Student: A single cysteine lies among the many leucines of this site on the pyruvate dehydrogenase complex repressor from Pseudomonadota. What suits such a surface?

The target: MSRPSVREALLKLEAQGLIYSRQGEGTFVLDALGTTITNPLANLLKDNPEALSDVMECRHGLEELAASYAAARATEMDRAVIRERFQALQAAHERRDLELEAQADAAFHMAIADASHNVALIHLTQSLFDLLGDMVLHNWEKIYTMEESYQAIHAQHGEIYQAIFSGDSNQARHAAHEHLAYIGKCLRGAS

The starting minibinder: SRRERVIAILEDFIQVTQNFIAALQRRLAQVPPGSDEAKQLEIDISVLQKILRILQRFLKKARQ

Tutor: Every structure here, and every gain, loss or tie, is computed rather than measured. Each trial mutates the best design so far, the incumbent, and is judged against it.

Student: Binder D44, on helix 2, touches target L65 and forms a salt bridge with R173. Would D44Y be worth keeping?

Tutor: No, predicted binding declines. The variant's placement is uncertain, but tyrosine cannot supply the charge that pairs with arginine.

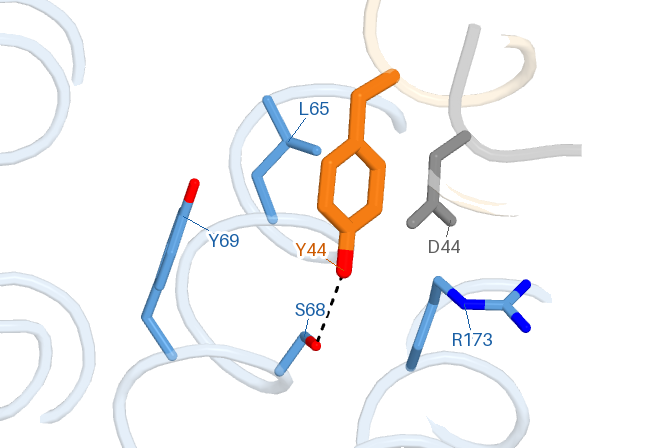
D44Y, with the old side chain gray, the new one orange, and target L65, S68, Y69 and R173 blue. Here and below, any dashes link polar atoms that lie close in one sampled model; the discussion ignores those that don't recur across predictions.

Student: Should D44F, replacing that same aspartate, bind worse than the incumbent?

Tutor: Yes, it is predicted to bind far worse. No reliable pose emerges; the ring may add crowding to the loss of charge.

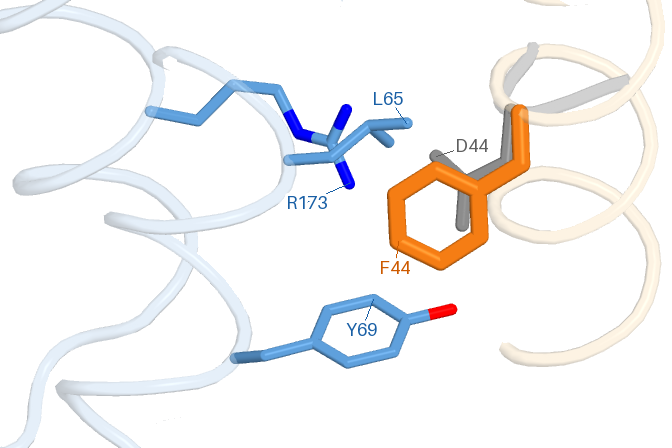
D44F overlaid on the earlier pose, near target L65, Y69 and R173.

Student: Binder F20, on helix 1, rests against target N118, A120 and L121. True or false: F20W boosts affinity.

Tutor: False; computed affinity drops. Tryptophan meets the same residues, so the contacts don't explain the loss.

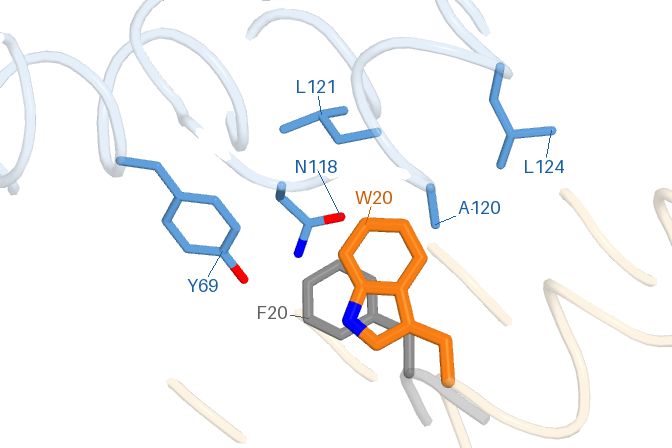
F20W beside target N118, A120 and L121.

Student: Would F20Y be worth adopting against that patch?

Tutor: No, modelled binding weakens, and its contacts are uncertain. Both replacements add size and a polar group, which this spot may tolerate poorly.

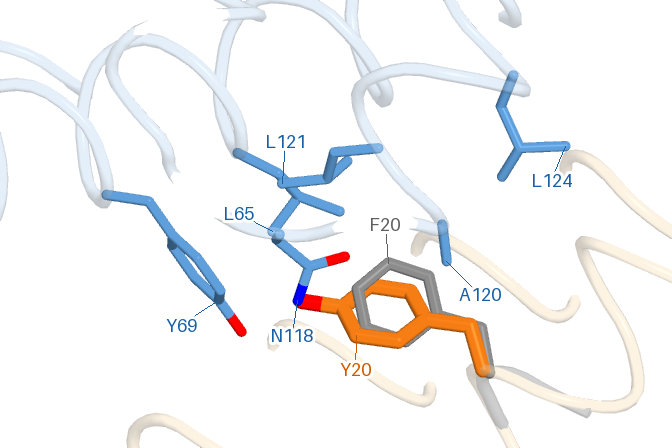
F20Y overlaid on the earlier pose, near target N118, A120 and L121.

Student: Binder T17 only grazes target L124. Should T17F bind worse?

Tutor: Yes, much worse in the prediction, with no dependable placement. Perhaps there is too little room for a ring.

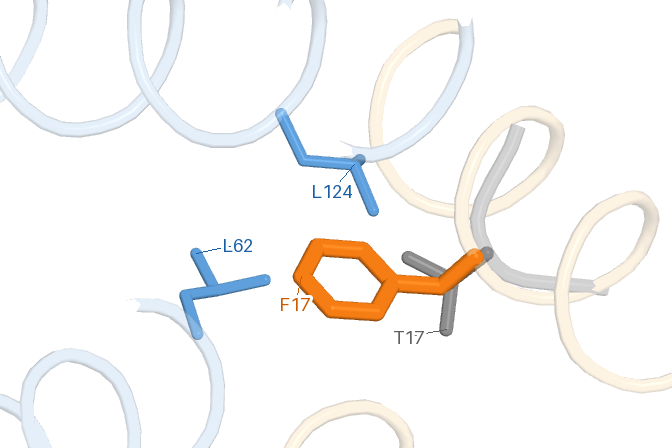
T17F overlaid on the earlier pose, near target L62 and L124.

Student: Binder I54 lies against target D54 and the cysteine, C58. True or false: I54Q raises affinity.

Tutor: False; expected affinity falls. The geometry is unresolved, though a long polar amide may be awkward beside the cysteine.

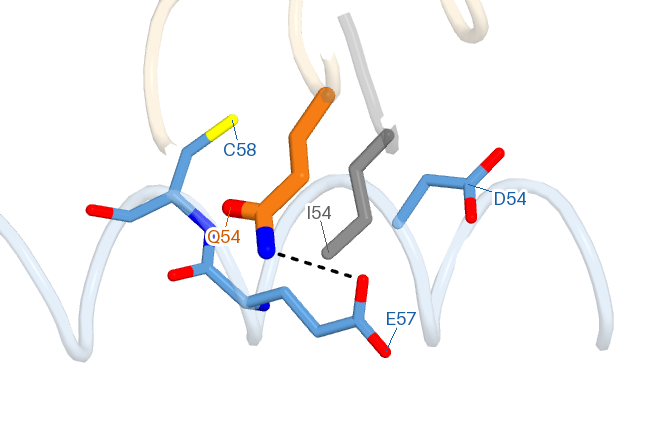
I54Q beside target D54, E57 and C58.

Student: Binder I51 covers target C58, G61 and L62. Is I51F one to keep?

Tutor: No, predicted binding declines. The ring retains target C58 and L62 and reaches L124, but leaves G61. Isoleucine probably fits better over the glycine's exposed backbone.

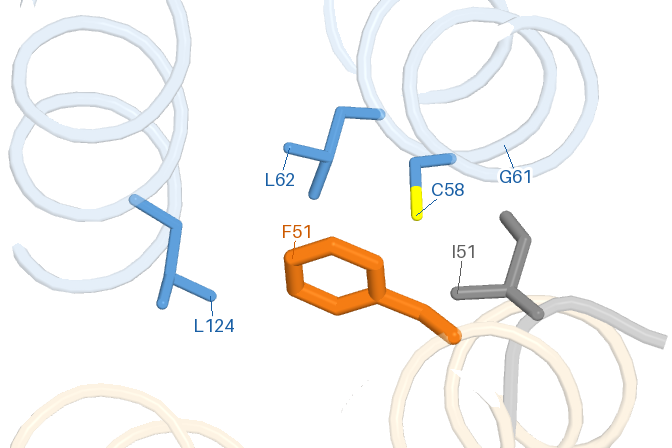
I51F among target C58, G61, L62 and L124.

Student: Binder A8 has no lasting contact with the target. Should A8Q bind worse?

Tutor: No, it is expected to bind about the same. Glutamine finds no steady partner either, which likely explains the tie.

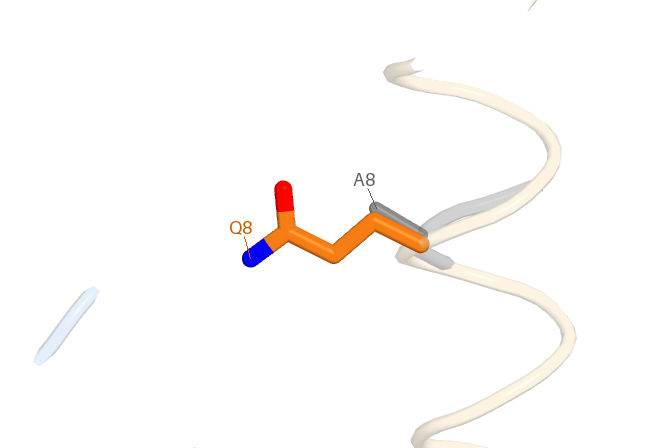
A8Q, with the old binder overlaid on the new pose and no target residue nearby.

Student: Back to binder D44 and its target partners, L65 and R173. True or false: D44S boosts affinity.

Tutor: False; computed affinity goes down, without a trustworthy pose. Since a small replacement also loses, missing charge is a likelier common cause than bulk.

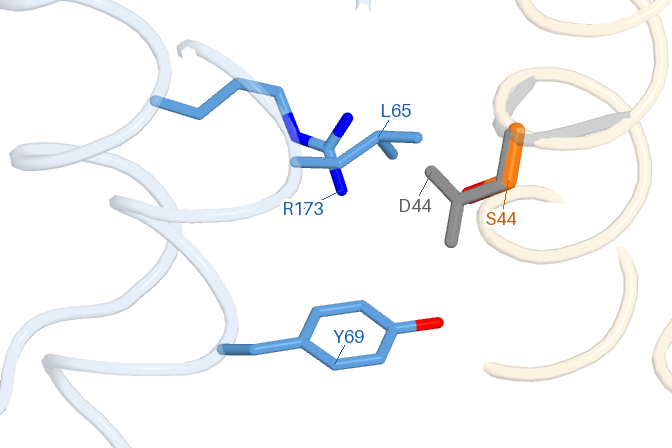
D44S overlaid on the earlier pose, near target L65, Y69 and R173.

Student: Suppose D44V replaces that aspartate, while K61L replaces a binder lysine that just brushes target N48. Is the pair worth keeping?

Tutor: No, predicted binding falls sharply, and the contacts are unclear. Losing the carboxylate again may matter, but the two mutations' effects cannot be separated.

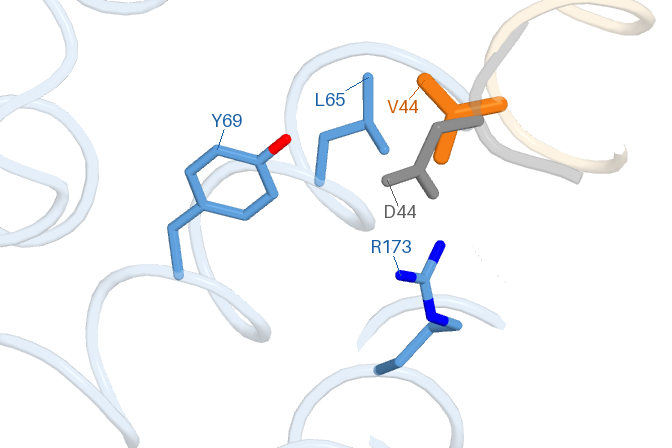
D44V overlaid on the earlier pose, near target L65, Y69 and R173.

Student: Binder R5 has no consistent target partner. Should R5N bind worse?

Tutor: No, modelled binding is about level. Asparagine is similarly unengaged, so presumably little changes at the interface.

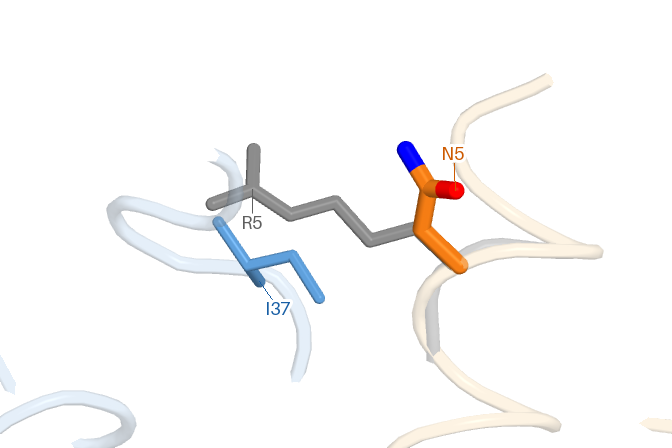
R5N near target I37, with the old binder overlaid on the new pose.

Student: True or false: R5K at that unengaged position, plus I54A facing target D54 and C58, raises affinity.

Tutor: False; predicted affinity holds roughly steady. Binder A54 touches target D54 and E57, while binder L55 picks up C58, I43 reaches R173, and D44 meets Y69. These contacts may offset the smaller side chain.

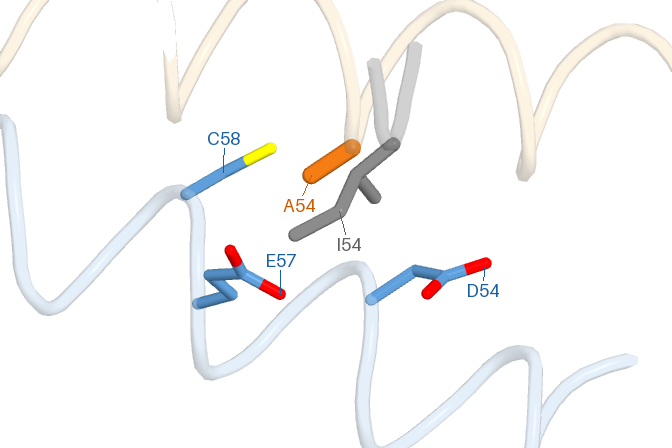
I54A beside target D54, E57 and C58.

Student: Binder I9 leans on target L131. Would I9T, together with I54A, be worth adopting?

Tutor: Not especially; computed binding barely changes, although the pose shifts. Threonine keeps target L131, alanine meets D54 and E57, and binder L55 again covers the cysteine, possibly compensating.

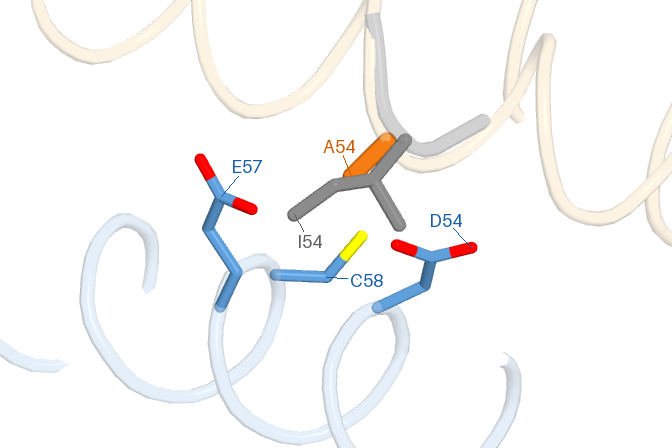
I54A near target D54, E57 and C58.

Student: Binder F58, on helix 2, presses against target L45, A51 and V55. Should F58L bind worse?

Tutor: No, it is predicted to bind far better, and becomes the incumbent. Leucine sits on target A51 and D54. Binder R5, I9 and L55 gain target I37, D130 and C58 respectively, while binder F13 loses L131. A smaller hydrophobic side chain may let both helices settle more favorably.

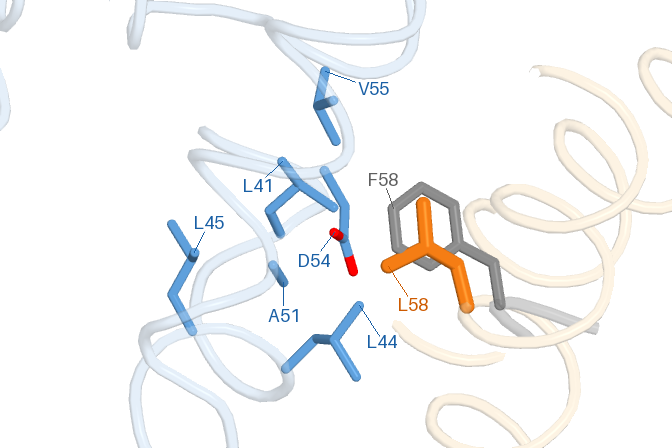
F58L among target L45, A51, D54 and V55.

Student: Now binder V47 touches target G61 and L65, and binder I54 touches target D54, E57 and C58. True or false: V47I with I54A boosts affinity.

Tutor: True, modelled affinity rises greatly, and both mutations join F58L in the incumbent. Isoleucine adds target E64, while alanine keeps D54 and E57. Binder R57 gains packing against target D54 and a salt bridge to E57; binder I43 reaches R173, though I9 loses D130. Extra bulk at one position and less at the other may seat helix 2 better, but neither mutation is tested alone.

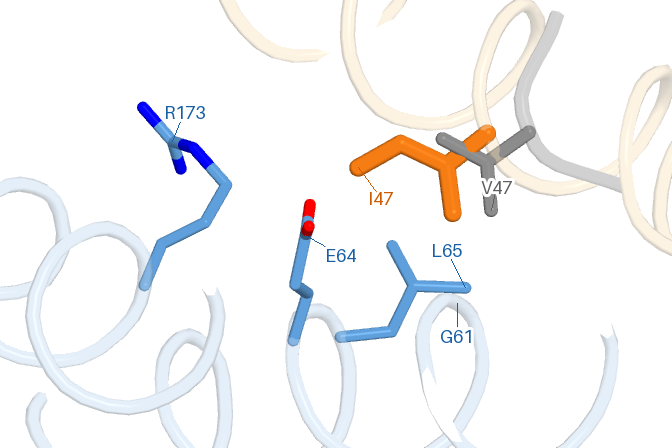
V47I beside target G61, E64, L65 and R173.

Student: Binder R2 skims target I37 and P40, and binder F13 nestles among target L62, L124, S127 and L128. Is R2K with F13H worth keeping?

Tutor: Not especially; expected binding hardly moves, so the incumbent stays. Lysine rests on target P40, and histidine contacts L124 and hydrogen-bonds to S127. Binder K61 gains target A51 but loses its salt bridge to E50. The new hydrogen bond may balance lost packing.

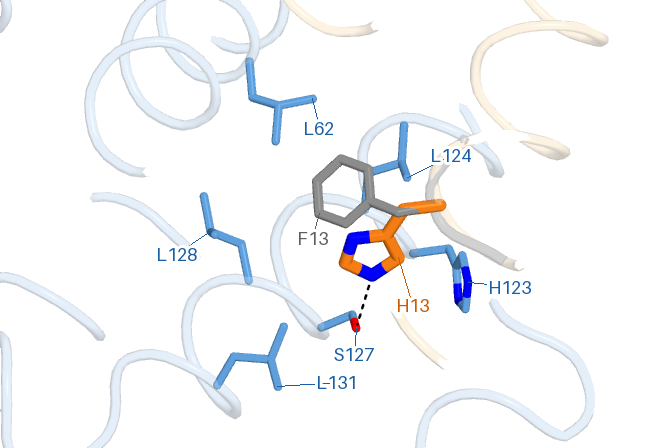
F13H among target L62, L124, S127 and L128.

Student: Binder V6 contacts target P40 and L41, and binder V16 contacts target A120, H123 and L124. Should V6M with V16Y bind worse?

Tutor: Yes, worse than the incumbent, by prediction. Methionine adds target L44, and tyrosine trades target A120 for I19. Either larger side chain could be straining the fit.

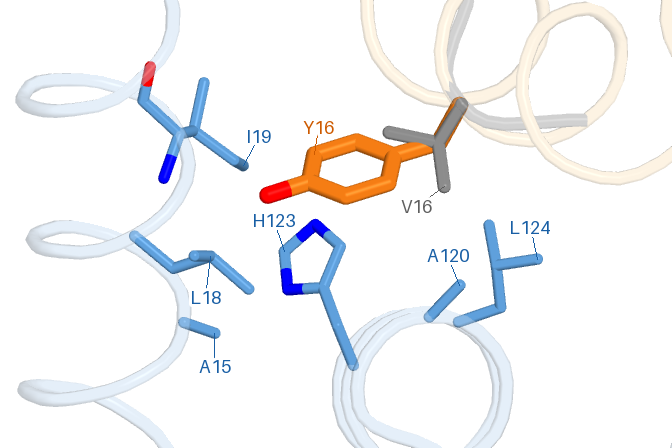
V16Y near target I19, A120, H123 and L124, with the old binder overlaid on the new pose.

Student: Binder F13 still meets target L62, L124, S127 and L128. True or false: F13M raises affinity.

Tutor: True, computed affinity goes up, and the mutation is kept. Methionine retains all those partners except L62, while binder V6 and L10 gain target L131. Its flexibility may help helix 1 fit against the leucines.

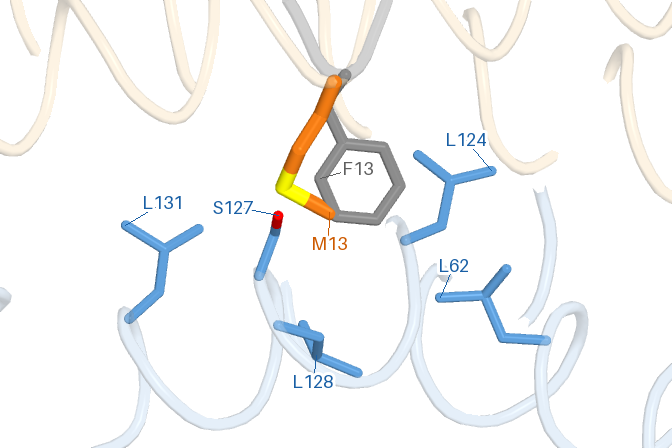
F13M among target L124, S127, L128 and L131.

Student: Which design ranks highest overall?

Tutor: The one carrying F13M, V47I, I54A and F58L. It has a confidently modelled interface and is predicted to bind far better than the start.

Its sequence: SRRERVIAILEDMIQVTQNFIAALQRRLAQVPPGSDEAKQLEIDISILQKILRALQRLLKKARQ

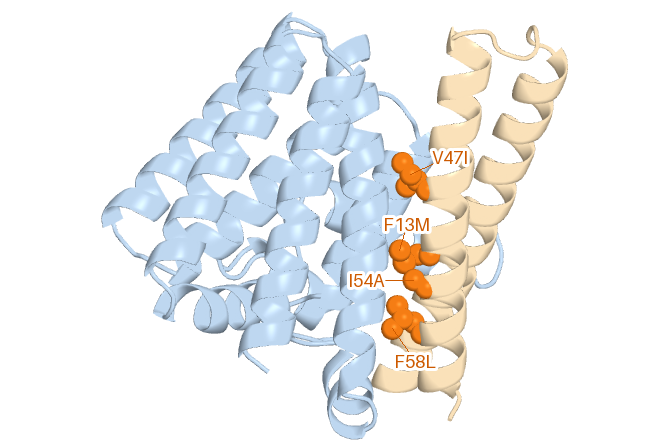
The final complex, with the target pale blue, the binder pale orange and the mutated side chains as orange spheres.

Student: So what does this target want from a binder?

Tutor: The predictions favor two helices with a mostly aliphatic face. On helix 1, that means flexible M13 against target L124 and L128, compact V16 by target H123, and an unsubstituted ring, F20, on target A120 and L121. On helix 2, they favor I47 and I51 over target G61, small A54 alongside, L55 on the cysteine, and leucine rather than phenylalanine at 58.

Charged residues border that face. Binder R57 pairs with target D54 and E57. Binder D44 ranks above every replacement tried, although in the final model it hydrogen-bonds to target Y69 instead of bridging to R173.

The predictions argue against replacing that aspartate, enlarging binder F20, placing phenylalanine at binder positions 17 or 51 or glutamine at 54, and combining V6M with V16Y.